# Fitting a minibinder to an LpdD-like protein

The site posed a problem of mixed chemistry: nonpolar side chains lay among charged and polar ones, and covering the former risked stripping water from the latter. The target was an LpdD-like chaperone-like domain-containing protein from Bifidobacterium, possibly a single domain of it, and the binder was a 73-residue miniprotein. None of these binders was made or assayed, so all structures and effects on binding are predictions.

Target sequence: MEDMMEFGKEECGVQVRALLERQGADVLVQLVGGDVPHYGVIVTVDRAGEARSIALPSRPGHVHQETAIAEPFALRLHAALLPPGTRSDTKPDAKLGVKSGVNEKSKEGEKGVTASPLASGNVMVASGVHVNAITPKQMRAVFRMCERLGERAADWLERHPVDALEEVFASSSDTGSERIGRE

Starting binder: MIDSAEVSRALMRAIERGMDQLLRPDKPPAAVELSSVKISYPSADEVEIAVRLEVELDGERRSVDVPARVTRA

The starting binder, which served as the first lead, met the target through its first helix, its first strand and nearby loops. All changes below refer to binder residues.

## 1. p.Ala5Val/p.Ala31Ile/p.Ile39Val

This variant made the modelled interaction much weaker. In the starting binder, Ala5 in the helix had grazed target Arg76, Ala31 in a loop had rested on target Ala133, and Ile39 in the strand had lain against target Glu71. Afterwards, no reliable placement emerged. Crowding at the enlarged positions or lost packing at position 39 could have been responsible, but the changes were not separated. The starting binder remained the lead.

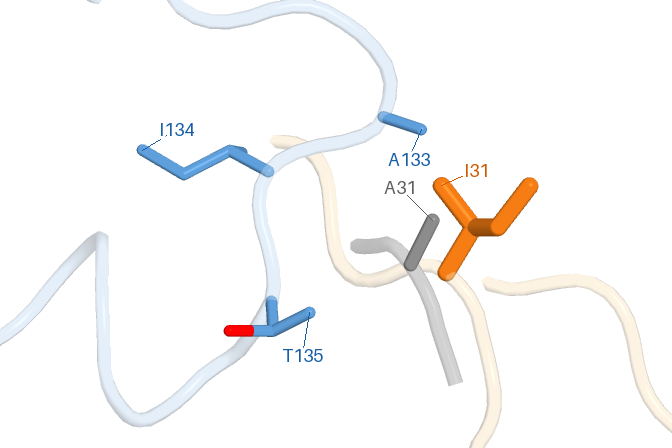
Binder p.Ala31Ile is laid onto the earlier pose near target Ala133, Ile134 and Thr135, with the old side chain gray, the new one orange and target residues blue. Only one of the repeated predictions is pictured each time, with dashes for its possible hydrogen bonds; the text counts only contacts that most of the models share.

## 2. p.Ser4Leu/p.Pro29Met/p.Val37His

With these changes, the modelled interaction weakened. The binder also sat differently. Ser4, in the helix, had packed against target Pro72, Leu75 and Arg76, whereas Leu4 only brushed target His78, Ala79 and Leu82. In the loop, Met29 traded proline's marginal contact with target Pro136 for packing on Ile134 and Met139. In the strand, His37 hydrogen-bonded to target Glu71, abandoning valine's contacts with target His64 and Ala68. The new contacts apparently did not compensate for the old arrangement, and the variant was dropped.

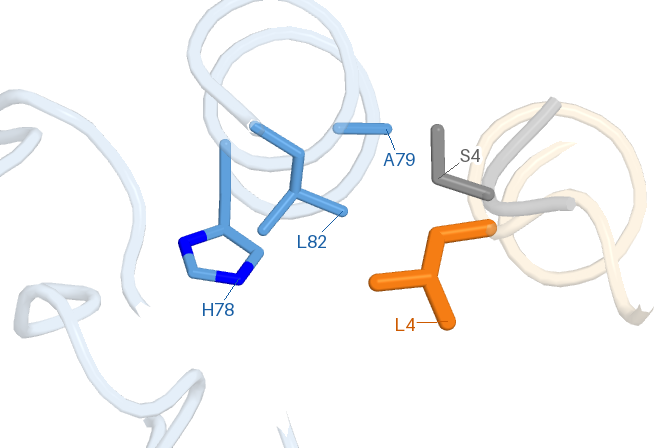
Binder p.Ser4Leu appears near target His78, Ala79 and Leu82, with the old binder laid onto the new pose.

## 3. p.Ser4Gly

Glycine at position 4 made the modelled interaction much stronger. It only skimmed target Pro72, Leu75 and Arg76, against which serine had packed, while binder Val7 gained contact with Pro72. Removing the side chain may have let the helix settle more favorably, which would also fit the poorer result of the leucine-containing variant. This became the current lead.

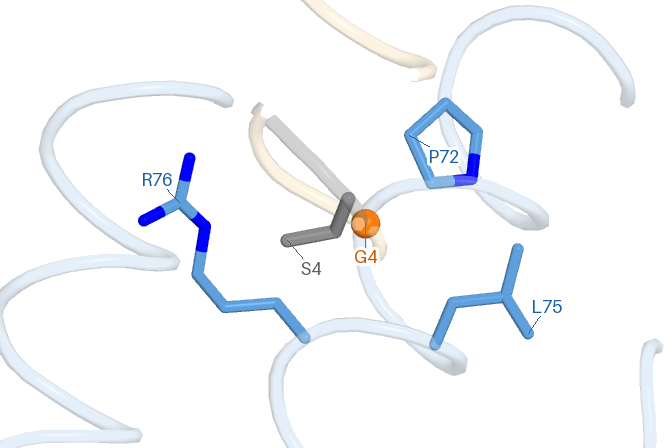
Binder p.Ser4Gly is shown beside target Pro72, Leu75 and Arg76.

## 4. p.Ala5Gly

The modelled interaction was essentially unchanged by this substitution. Both alanine and glycine made only glancing contact with target Arg76. Farther along the helix, binder Arg9 gained a salt bridge to target Glu147 but also approached the like-charged Arg76, so attraction and repulsion may have cancelled. Ala5 was retained.

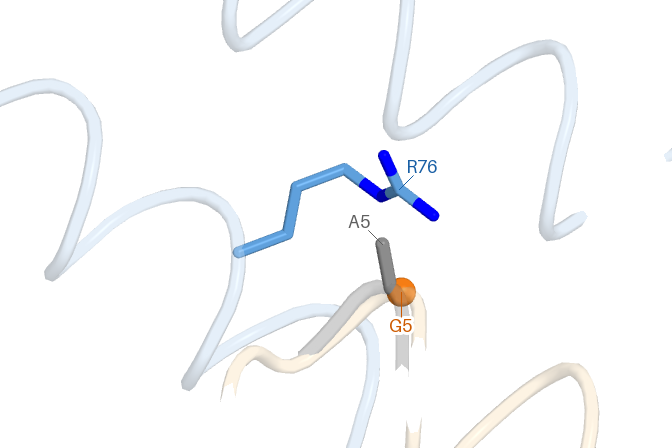
Binder p.Ala5Gly is shown near target Arg76.

## 5. p.Tyr41Gln

Replacing this loop tyrosine left the modelled interaction far weaker. Tyr41 had hydrogen-bonded to target Glu71 and packed against target Leu75. Gln41 held no lasting contact, and binder Leu11 also lost its packing on target Pro72. Glutamine can donate hydrogen bonds, but it probably lacked the reach and broad nonpolar face to serve both partners. The current lead kept tyrosine.

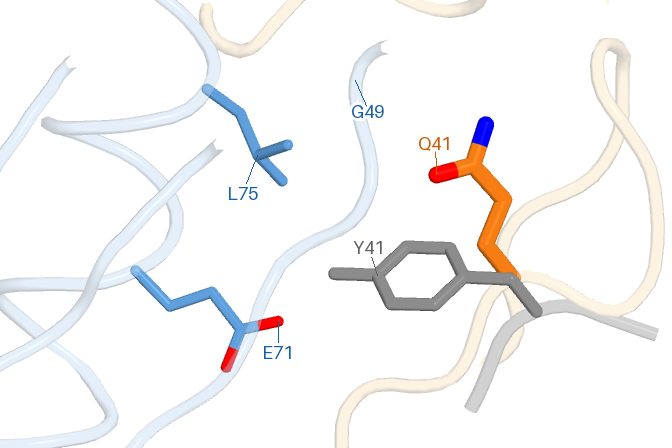
Binder p.Tyr41Gln is drawn with target Gly49, Glu71 and Leu75.

## 6. p.Leu34Asn

A large loss of modelled interaction strength followed this change. Leu34, in the first strand, had packed against target Gln65; with asparagine, the binder had no dependable docking position. The residues are similar in size, suggesting that a polar amide was poorly suited to the space leucine had filled. The change was discarded.

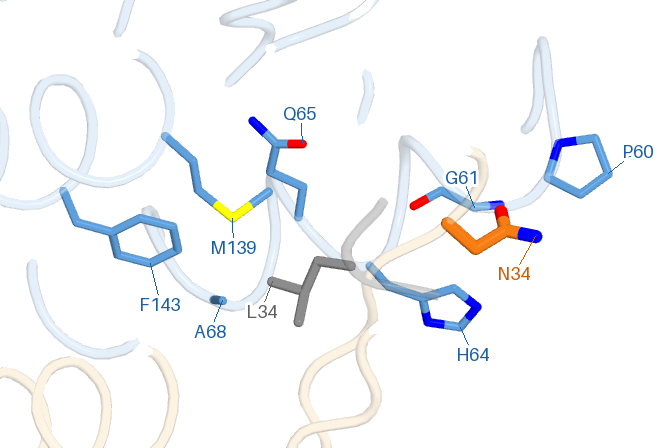
Binder p.Leu34Asn is laid onto the earlier pose among target residues including His64, Gln65, Ala68, Met139 and Phe143.

## 7. p.Asp3Glu

Lengthening this acidic loop residue left the modelled interaction about as strong as before. Asp3 had no persistent partner, while Glu3 reached target Ser88 and formed a hydrogen bond. Such a bond near a chain end may do little more than replace one to water. Asp3 stayed.

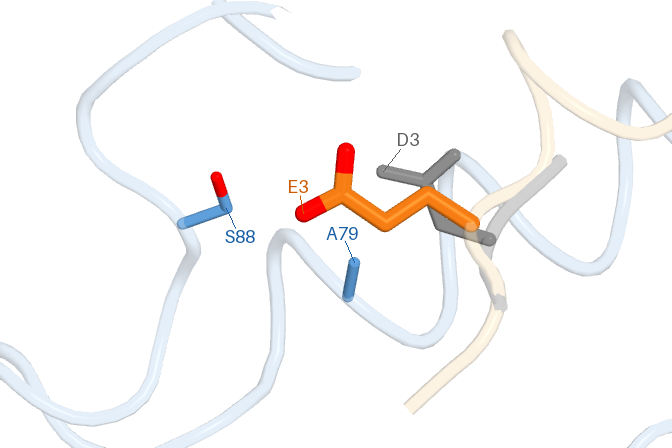
Binder p.Asp3Glu is shown with target Ala79 and Ser88.

## 8. p.Met19Leu/p.Leu34Ala/p.Ser36Ala

Together, these changes greatly weakened the modelled interaction. Met19, in the helix, had covered target Pro136, Met139 and Arg140. In the strand, Leu34 had met target Gln65, and Ser36 had lightly touched target His64. The variant could not be placed with confidence. Lost nonpolar packing at positions 19 and 34 was a plausible cause, though no single change could be blamed. None was kept.

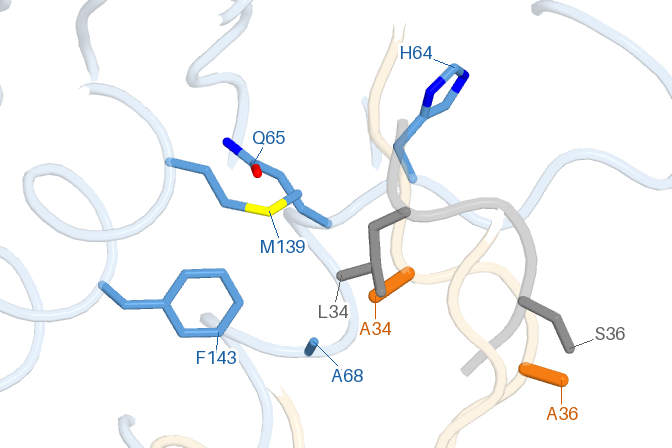
Binder p.Leu34Ala/p.Ser36Ala is drawn with target His64, Gln65, Ala68, Met139 and Phe143.

## 9. p.Leu34Glu

With glutamate at position 34, the modelled interaction became much weaker. Leucine's packing against target Gln65 gave way to an uncertain binding mode. Burying a carboxylate without a compensating charge is costly, and this result, like that for asparagine, suggested a need for a nonpolar side chain. The current lead stood.

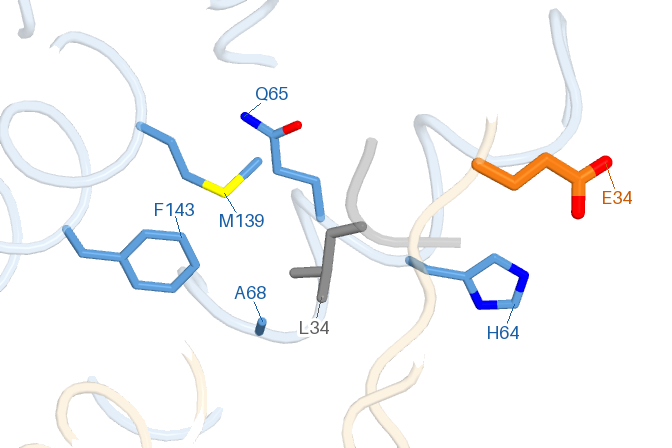
Binder p.Leu34Glu is laid onto the earlier pose beside target His64, Gln65, Ala68, Met139 and Phe143.

## 10. p.Leu11Val/p.Val55Thr/p.Ala68Val

The modelled interaction grew stronger in this variant. In the helix, Leu11 had packed against target Ala68 and Pro72, whereas the shorter Val11 met the ring of target Phe143. Binder positions 55 and 68, on the second and third strands, had no stable target contacts before or after. Repacking at position 11 may have helped, but effects on the binder's own fold could not be excluded. All three changes entered the current lead.

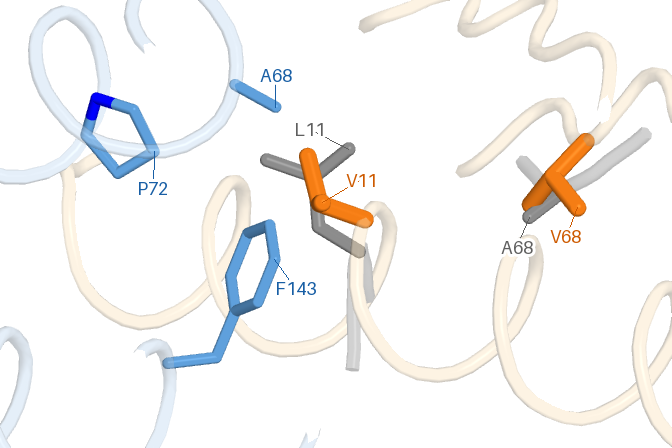
Binder p.Leu11Val/p.Ala68Val is shown with target Ala68, Pro72 and Phe143.

## 11. p.Arg17Gln

Removing this positive charge made little difference to the modelled interaction. Although position 17 lay in the first helix, neither arginine nor glutamine engaged the target consistently, which probably explained the tolerance. Arg17 was retained.

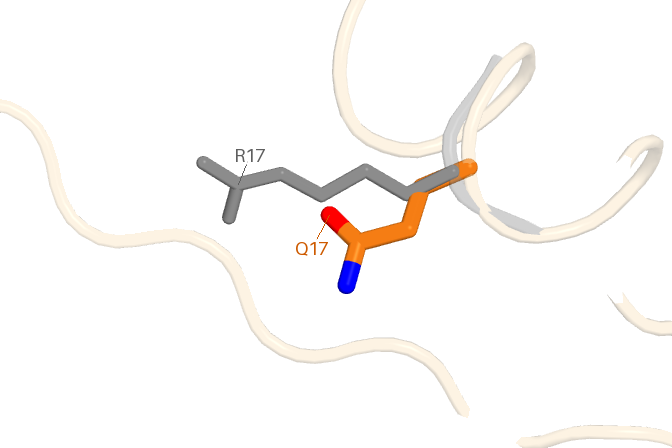
Binder p.Arg17Gln is shown, with no target residue near enough to draw.

## 12. p.Leu34Met

Methionine at position 34 strengthened the modelled interaction. It preserved leucine's packing on target Gln65 and also reached target Met139 and Phe143, although binder Ser8 lost contact with target Pro72. A longer, flexible, nonpolar chain seemed to fill this space more completely, consistent with the losses seen in the polar, charged and alanine-containing variants. This became the current lead.

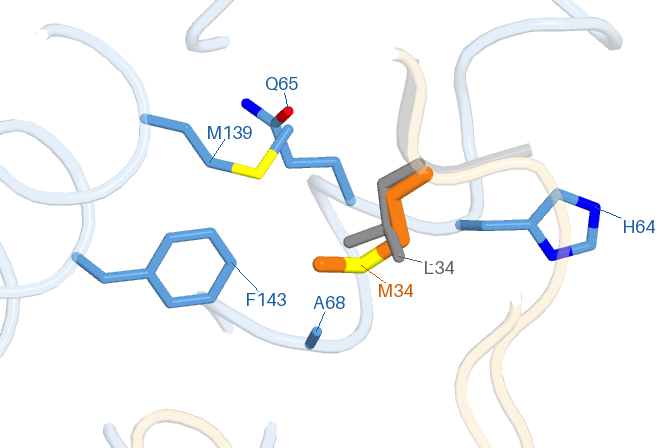
Binder p.Leu34Met is drawn among target His64, Gln65, Ala68, Met139 and Phe143.

## 13. p.Ala5Val/p.Glu16Thr/p.Pro29Lys

This combination produced a weaker modelled interaction. Val5, like alanine, only grazed target Arg76. In the same helix, Glu16 had packed against target Arg140 and formed a salt bridge with it, but the short, neutral Thr16 did neither. In the loop, Pro29 had rested on target Pro136, whereas Lys29 merely brushed Thr135 and Pro136. Either loss could have contributed, and the variant was set aside.

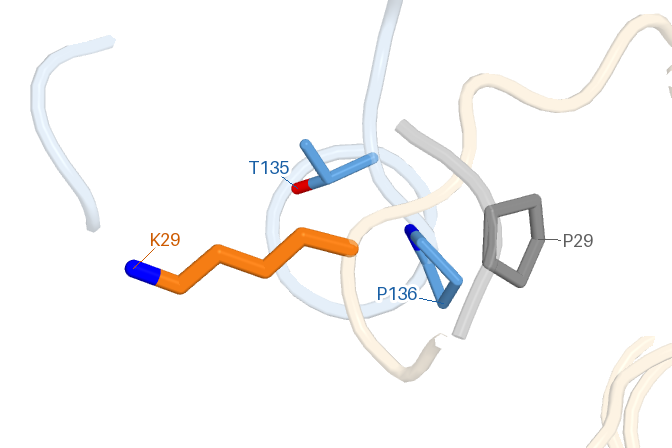
Binder p.Pro29Lys appears near target Thr135 and Pro136, with the old binder laid onto the new pose.

## 14. p.Ala31Ser

The modelled interaction held roughly steady after this change. Serine packed against target Ala133 just as alanine had, so this loop position appeared to accommodate a small side chain with or without a hydroxyl. Ala31 stayed.

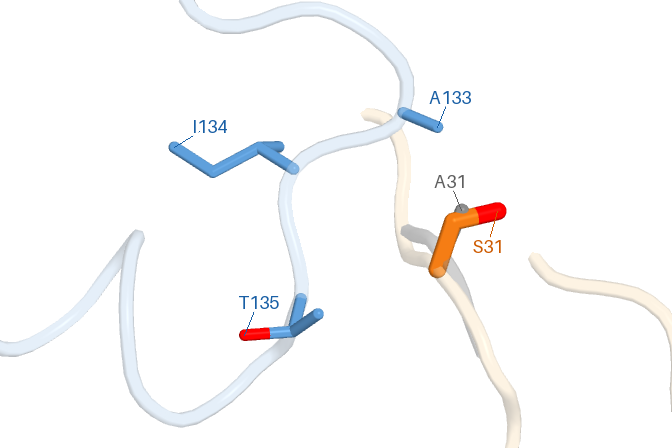
Binder p.Ala31Ser is shown beside target Ala133, Ile134 and Thr135.

## 15. p.Arg17Gln

Tried again, now alongside Met34, this change had no appreciable effect on the modelled interaction. Neither residue at this helical position found a regular target partner, and the current lead kept arginine.

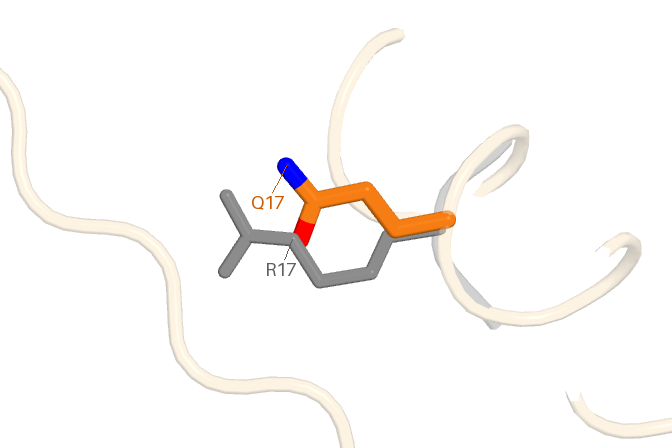
Binder p.Arg17Gln is shown in the later design, with no target residue within drawing range.

## The final design

The best design was variant 12, carrying p.Ser4Gly/p.Leu11Val/p.Leu34Met/p.Val55Thr/p.Ala68Val. Its interface was confidently predicted, and its modelled interaction was much stronger than the starting binder's.

Final binder: MIDGAEVSRAVMRAIERGMDQLLRPDKPPAAVEMSSVKISYPSADEVEIAVRLETELDGERRSVDVPVRVTRA

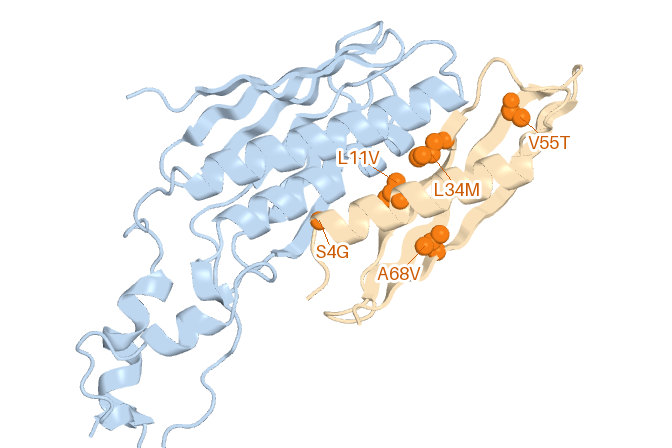
The whole final complex shows the target in pale blue, the binder in pale orange and the side chains that differ from the start as orange spheres.

## What the predictions favored

The predictions favored nonpolar coverage of target Pro136, Met139 and Phe143. Binder Val11, Met12, Ile15 and Met34 gathered around Phe143, while Met19, Leu23, Pro29 and Val32 covered Pro136. Position 34 did best with a long, flexible, nonpolar side chain. Along the target helix bearing Pro72, the preferred binder had glycine at position 4, small or branched nonpolar residues at 7, 37 and 39, and tyrosine at 41 to meet both Glu71 and Leu75.

Polar contacts completed the interface. Binder Glu16 paired with target Arg140, and the backbones of binder Val32 and Ser35 hydrogen-bonded to target Ile134 and His64, respectively, though their individual contributions were not isolated.

The predictions argued most clearly against an amide or acid at binder position 34 and against giving up the ring at 41. More tentatively, since the evidence came from combined changes, they discouraged bulk at positions 4 and 31 and the loss of Glu16 or Met19. The peripheral changes at positions 3 and 17 offered no predicted gain.